The binder covered a patch of MauM, a ferredoxin-type methylamine utilization protein from Paracoccus denitrificans, made up of a cysteine-bearing loop, the helices flanking it and a second loop nearby.

Target sequence: SPVDARAIRPPGALPEQDFLAACVHCGLCVQACPYGTLSLAEWSDEAELGTPFFTPREVPCYMCKDVPCARACPTGALDRDIPSIRDADMGVAVLVGHETCLNYKGLNCSICVRVCPIRGDAISLEPQEIDGRRVMIPVVHSASCTGCGTCEKQCVLGHAAIRVLPRDLGLGGPGRNRAGRKA

The starting binder, a 90-residue miniprotein: GDEELREVLRRLRERSERLVDELERELGPFTPEEREYFVNRLFRRGLLRVLRRLPGPPSPEAARRIRRIVRASYLAYEAYRRARRRARRR

All structures and effects described here came from computer prediction, and none was measured.

From the binder's second helix, Arg44 hydrogen-bonded to the backbone of target Cys26, Leu48 lay against Cys26, Leu51 met Pro74, and Arg52 touched Leu28 and hydrogen-bonded to Gln31. Binder loop residues Pro57 and Pro58 rested on target Thr75. In the third helix, Ile66 met target Val24 and Val70 met His25, while Arg67 lay along both and hydrogen-bonded to the backbone of Ala21 and Cys23.

The first design, with glycine in place of Arg52 and phenylalanine in place of Pro57, was predicted to weaken binding. No reliable complex emerged. Glycine has no side chain to reach target Leu28 or Gln31, and phenylalanine gives up proline's rigidity beside Thr75, so either mutation could have been responsible.

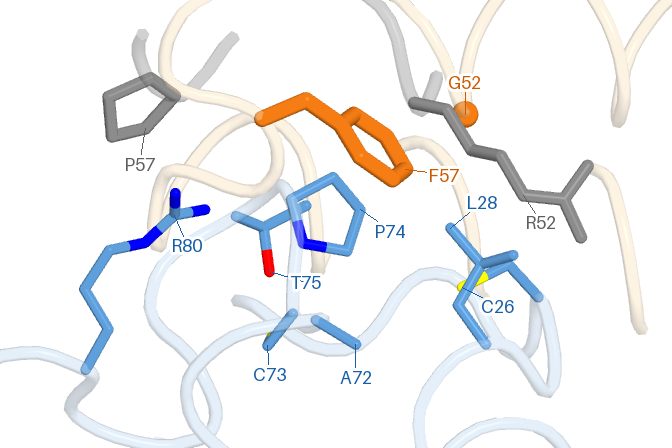
Gly52 and Phe57 overlaid on the earlier pose near target Leu28, Pro74 and Thr75, with old side chains gray, new ones orange and target residues blue. The close-ups each come from a single predicted structure, whose polar contacts are dashed; the text follows the consensus of the predictions, so the two can differ.

Phenylalanine in place of Val70 was expected to enhance affinity greatly. Valine had reached only target His25, whereas the ring covered Cys26 too. Binder Leu48 also gained contact with Leu28, and Tyr74 with target Trp43 and Leu49. The larger nonpolar side chain probably filled spare room against the loop. This became the best design so far.

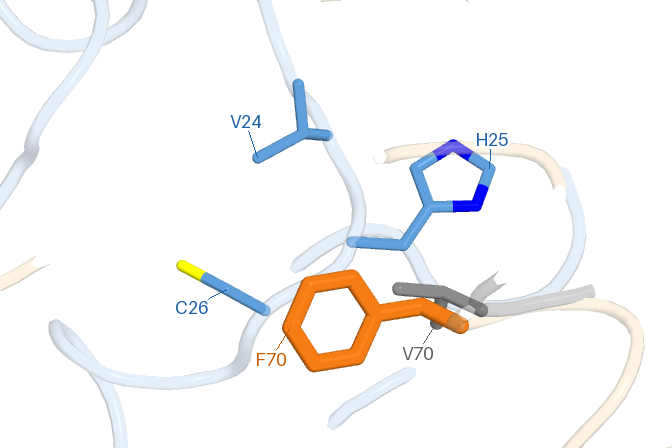
Phenylalanine in place of Val70, beside target Val24, His25 and Cys26.

Aspartate in place of Arg49, together with arginine in place of Glu78, was predicted to weaken binding sharply, and the binder's position became uncertain. Neither original residue had touched the target consistently, so the contacts did not explain the loss.

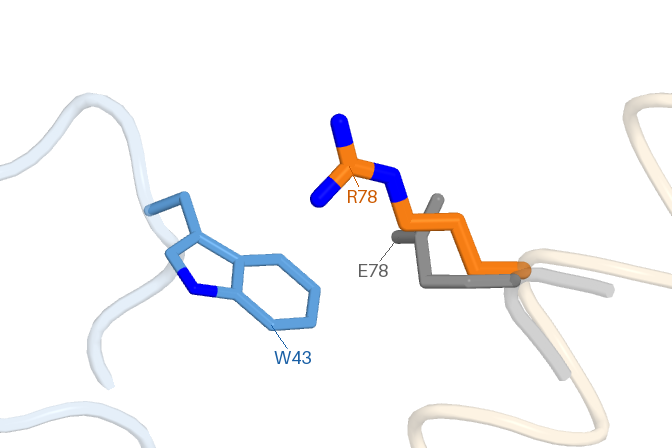
Arginine in place of Glu78, near target Trp43.

With methionine in place of Ala62, asparagine in place of Arg71 and glutamine in place of Arg90, binding was predicted to strengthen. Arg71, in the third helix, had leaned on target His25, and the shorter asparagine hydrogen-bonded to it. Binder Tyr74 left Trp43, met Gly50 and hydrogen-bonded to the His25 backbone, while binder Leu75 took over at Trp43. Positions 62 and 90 made no lasting contact before or after, which suggested a role for Asn71, though it was never tested alone. All three mutations were carried forward.

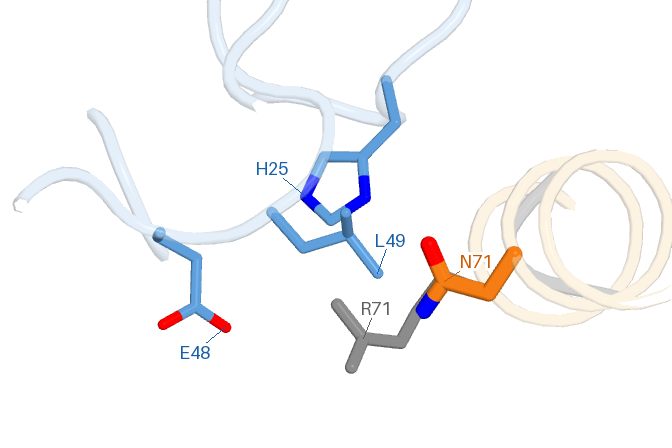
Asparagine in place of Arg71, with target His25, Glu48 and Leu49.

Glutamate in place of Phe70 was expected to reduce affinity severely. The ring had covered target His25 and Cys26, and the variant found no dependable pose. A carboxylate is costly to remove from water and probably made a poor substitute for that broad nonpolar face.

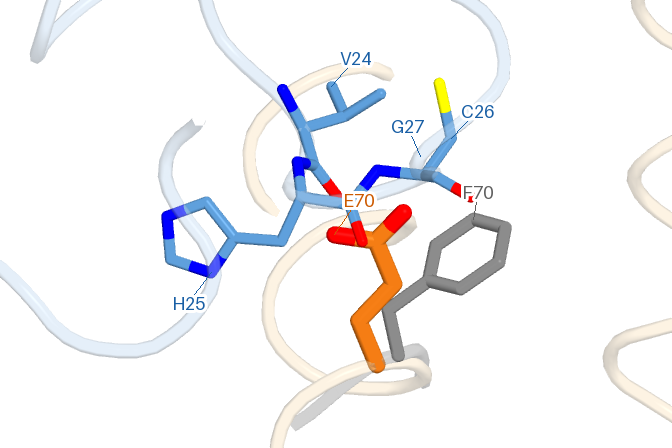
Glutamate in place of Phe70, overlaid on the earlier pose by target His25 and Cys26.

The next design had tyrosine in place of Arg44, lysine in place of Phe70 and leucine in place of Asn71, and was predicted to bind far more weakly. It could not be placed reliably. The replaced residues had supplied hydrogen bonds to target Cys26 and His25 as well as the ring over them, so the loss could not be assigned to one mutation.

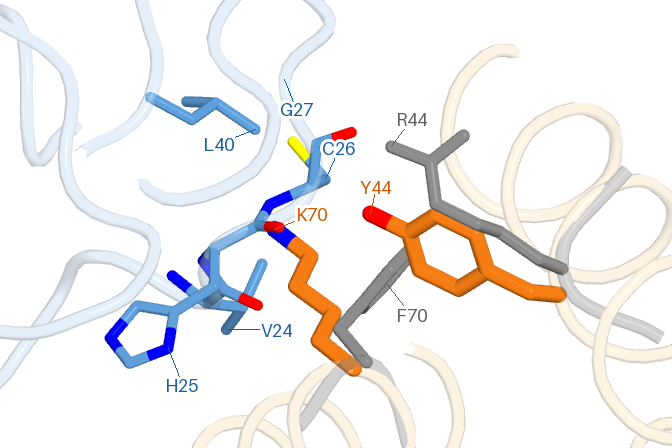
Tyr44 and Lys70 overlaid on the earlier pose around target His25, Cys26 and Leu40.

Valine in place of Arg67 was expected to reduce affinity steeply, leaving no well-defined complex. Arginine had done two jobs, lying along target Val24 and His25 and bonding to the backbone of Ala21 and Cys23. Valine is short and its side chain donates no hydrogen bonds, which likely explained the result.

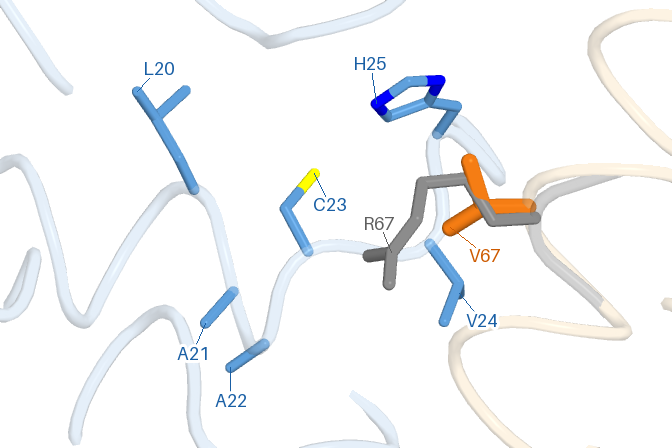
Valine in place of Arg67, overlaid on the earlier pose near target Ala21, Cys23, Val24 and His25.

For serine in place of Ile66, the prediction was much weaker binding, without a settled pose. Isoleucine had made a hydrophobic contact with target Val24, which a small, polar serine presumably could not maintain.

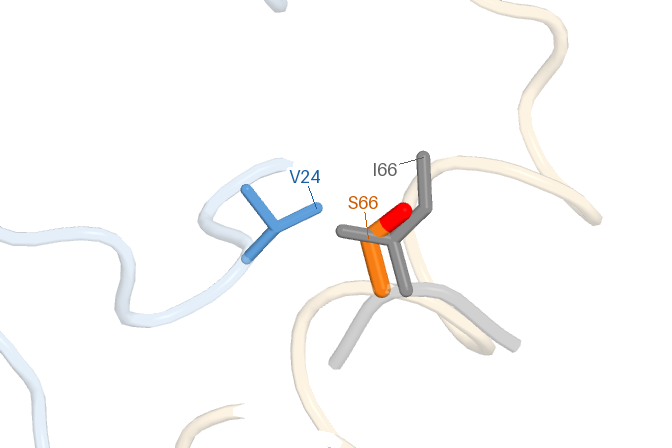
Serine in place of Ile66, overlaid on the earlier pose beside target Val24.

Histidine in place of Pro58 was predicted to weaken binding greatly, and the docking became unreliable. Proline restricts the backbone, so it may have held the binder's loop in shape while resting on target Thr75. Histidine is bulkier and offers no such restraint.

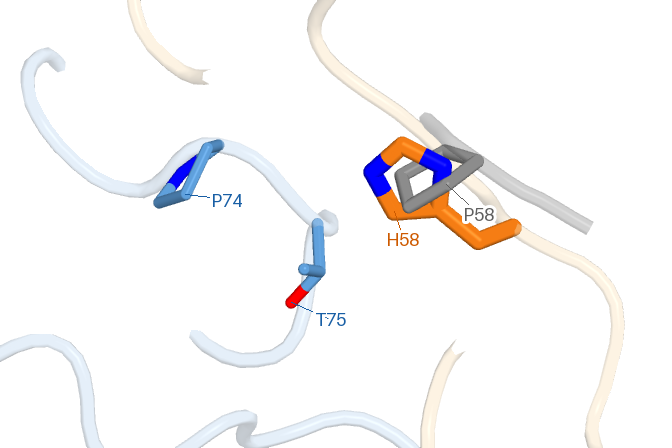
Histidine in place of Pro58, near target Pro74 and Thr75.

Tyrosine in place of Leu48 was expected to reduce affinity by a wide margin. Leucine had fitted against target Cys26 and Leu28, whereas the variant had no trustworthy arrangement. A large, rigid ring may have been too much for that space.

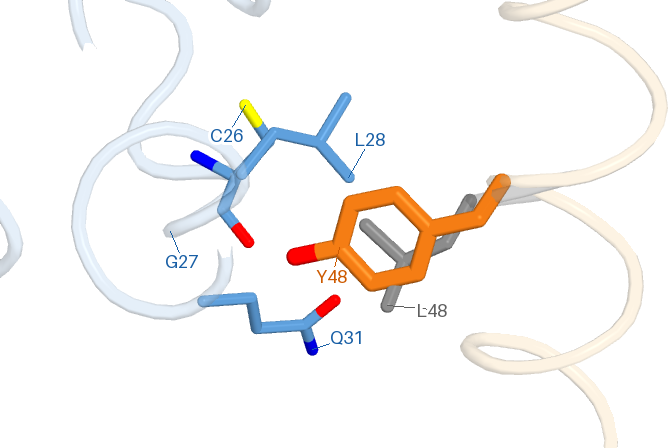
Tyrosine in place of Leu48, overlaid on the earlier pose by target Cys26, Leu28 and Gln31.

Combining valine in place of Leu51 with glycine in place of Ala63 was predicted to weaken binding substantially, and left the pose unresolved. Leu51 had reached target Pro74, while Ala63 only grazed Val24. Valine may have fallen short, and both new residues favor helices less than the old ones, but their effects were not separated.

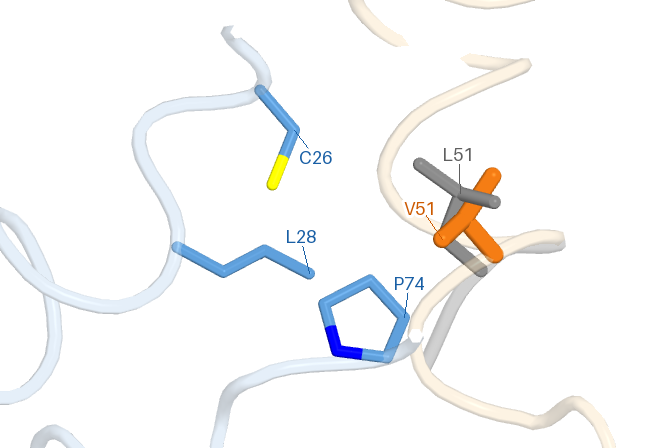
Valine in place of Leu51, overlaid on the earlier pose near target Cys26, Leu28 and Pro74.

Leucine in place of Ile66, glutamate in place of Arg67 and histidine in place of Phe70 were together expected to reduce affinity heavily. No credible complex formed in the prediction. These positions had lined the target from Ala21 to Cys26, so even the conservative leucine could not be judged separately.

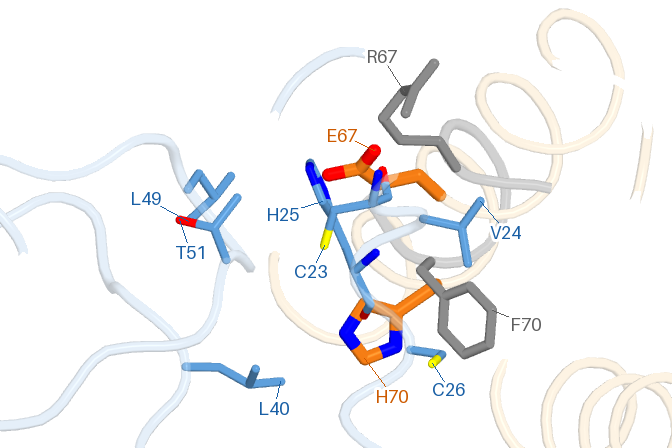
Glu67 and His70 overlaid on the earlier pose along target Cys23, Val24, His25 and Cys26.

On its own, glutamate in place of Arg67 was predicted to weaken binding drastically, again without a firm pose. This mutation was therefore enough to account for the preceding result. Arginine can donate hydrogen bonds to backbone oxygens such as those of target Ala21 and Cys23, which a carboxylate would be expected to repel.

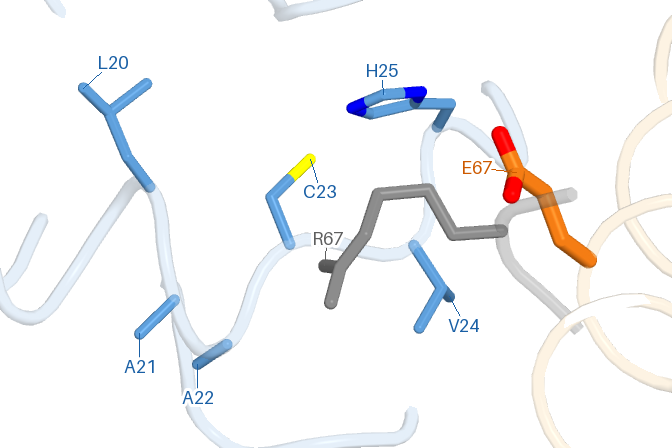
Glutamate in place of Arg67, near target Ala21, Cys23, Val24 and His25.

A design with glutamine in place of Arg44, alanine in place of Ile66 and phenylalanine in place of Tyr74 was expected to reduce affinity markedly. Its placement was uncertain. Alanine offered less surface to target Val24, phenylalanine lacked the hydroxyl that presumably bonded to the His25 backbone, and glutamine might not have reached Cys26. Any of these could have contributed.

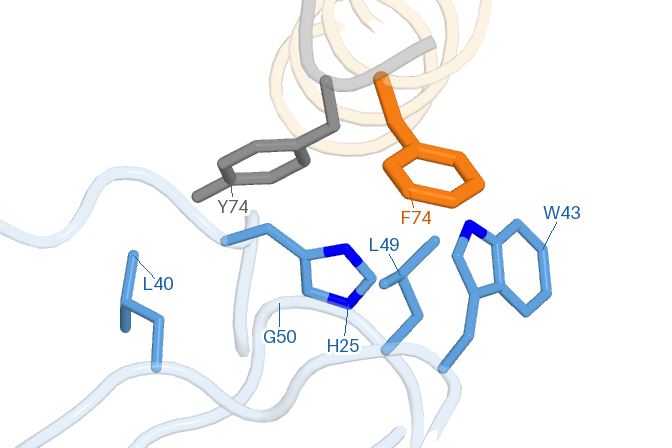
Phenylalanine in place of Tyr74, overlaid on the earlier pose among target His25, Trp43 and Gly50.

Glutamate in place of Arg44 was predicted to leave binding about the same. The hydrogen bond to target Cys26 disappeared, and glutamate found no regular partner. Binder Tyr74 also returned to Trp43, giving up Gly50 and its bond to His25. Both hydrogen bonds thus seemed dispensable in this setting, a reminder that a visible contact need not be essential. The best design so far kept Arg44.

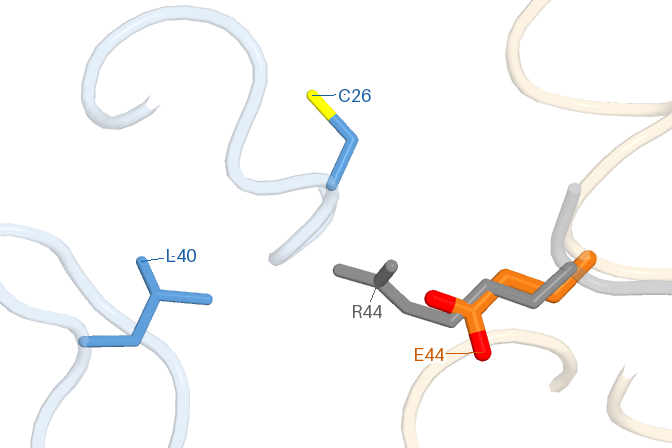
Glutamate in place of Arg44, near target Cys26 and Leu40.

Isoleucine in place of Arg67 was expected to reduce affinity greatly, with no convincing pose. Like valine, it offered nonpolar surface for target Val24 and His25 but could not bond to the backbone of Ala21 and Cys23. Hydrophobic bulk apparently could not replace arginine's reach and polar tip.

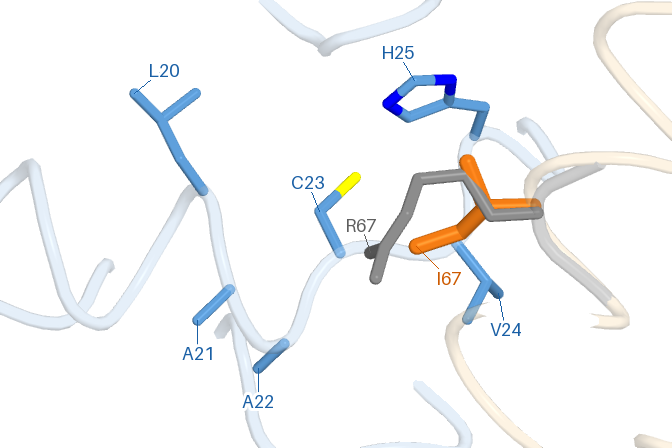
Isoleucine in place of Arg67, overlaid on the earlier pose beside target Ala21, Cys23, Val24 and His25.

Glutamine in place of Leu48, paired with glutamate in place of Arg85, was predicted to strengthen binding. Leucine had simply rested on target Cys26 and Leu28. Glutamine kept the Leu28 contact and hydrogen-bonded to Gln31 and the Cys26 backbone, which binder Arg44 released. A slim, flexible amide plausibly suited this partly polar spot better than leucine or tyrosine. Position 85 had no consistent contact in either form, though its share was not isolated. Both mutations were kept.

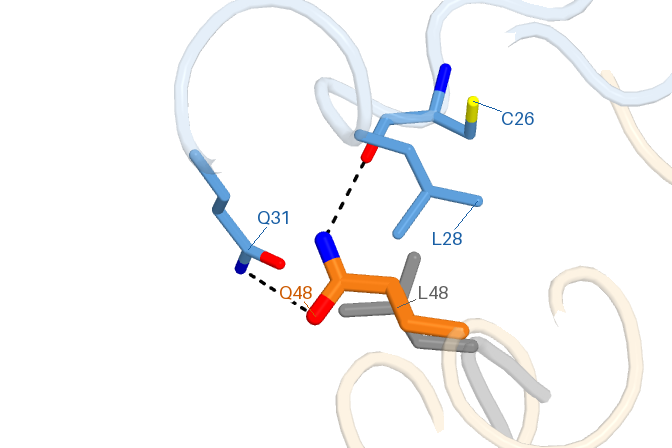
Glutamine in place of Leu48, with target Cys26, Leu28 and Gln31.

That design was the best overall, carrying Gln48, Met62, Phe70, Asn71, Glu85 and Gln90. Its interface was modelled with confidence, and it was predicted to bind far more strongly than the starting binder.

Final sequence: GDEELREVLRRLRERSERLVDELERELGPFTPEEREYFVNRLFRRGLQRVLRRLPGPPSPEMARRIRRIFNASYLAYEAYRRARERARRQ

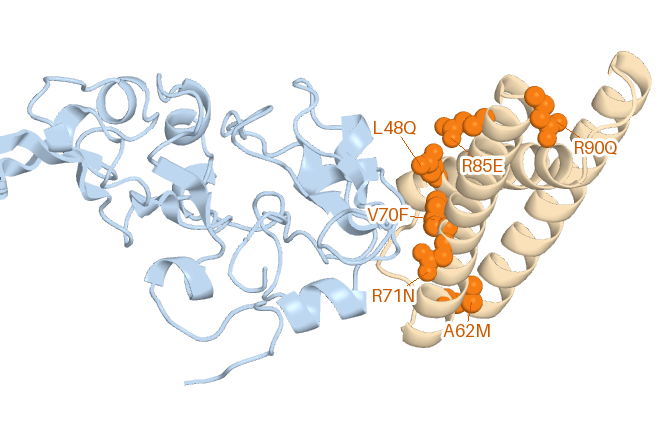
The final complex, with the target pale blue, the binder pale orange and side chains that differ from the start as orange spheres.

The predictions favored a binder that gripped the target's Cys23 to Cys26 loop with both packing and hydrogen bonds. The clearest preferences were arginine at binder position 67 for the Ala21 and Cys23 backbone, phenylalanine at 70 over His25 and Cys26, and a sizeable nonpolar residue such as isoleucine at 66 against Val24. Amides at 48 and 71, bonding to Cys26, Gln31 and His25, were also favored, although each arrived with other mutations. Around this core, Pro58 was worth keeping on Thr75. Leu51, Arg52 and Pro57 contacted target Pro74, Leu28 and Thr75, respectively, while Tyr74, Leu75 and Glu78 extended the interface to Leu40 and Trp43, but none of these was tested alone.

The predictions argued against acidic or branched nonpolar residues at 67, glutamate at 70, serine at 66, histidine at 58 and tyrosine at 48. Position 44 tolerated a charge reversal, but the paired reversals at 49 and 78 did poorly, so even residues without a steady contact could not be assumed free to change.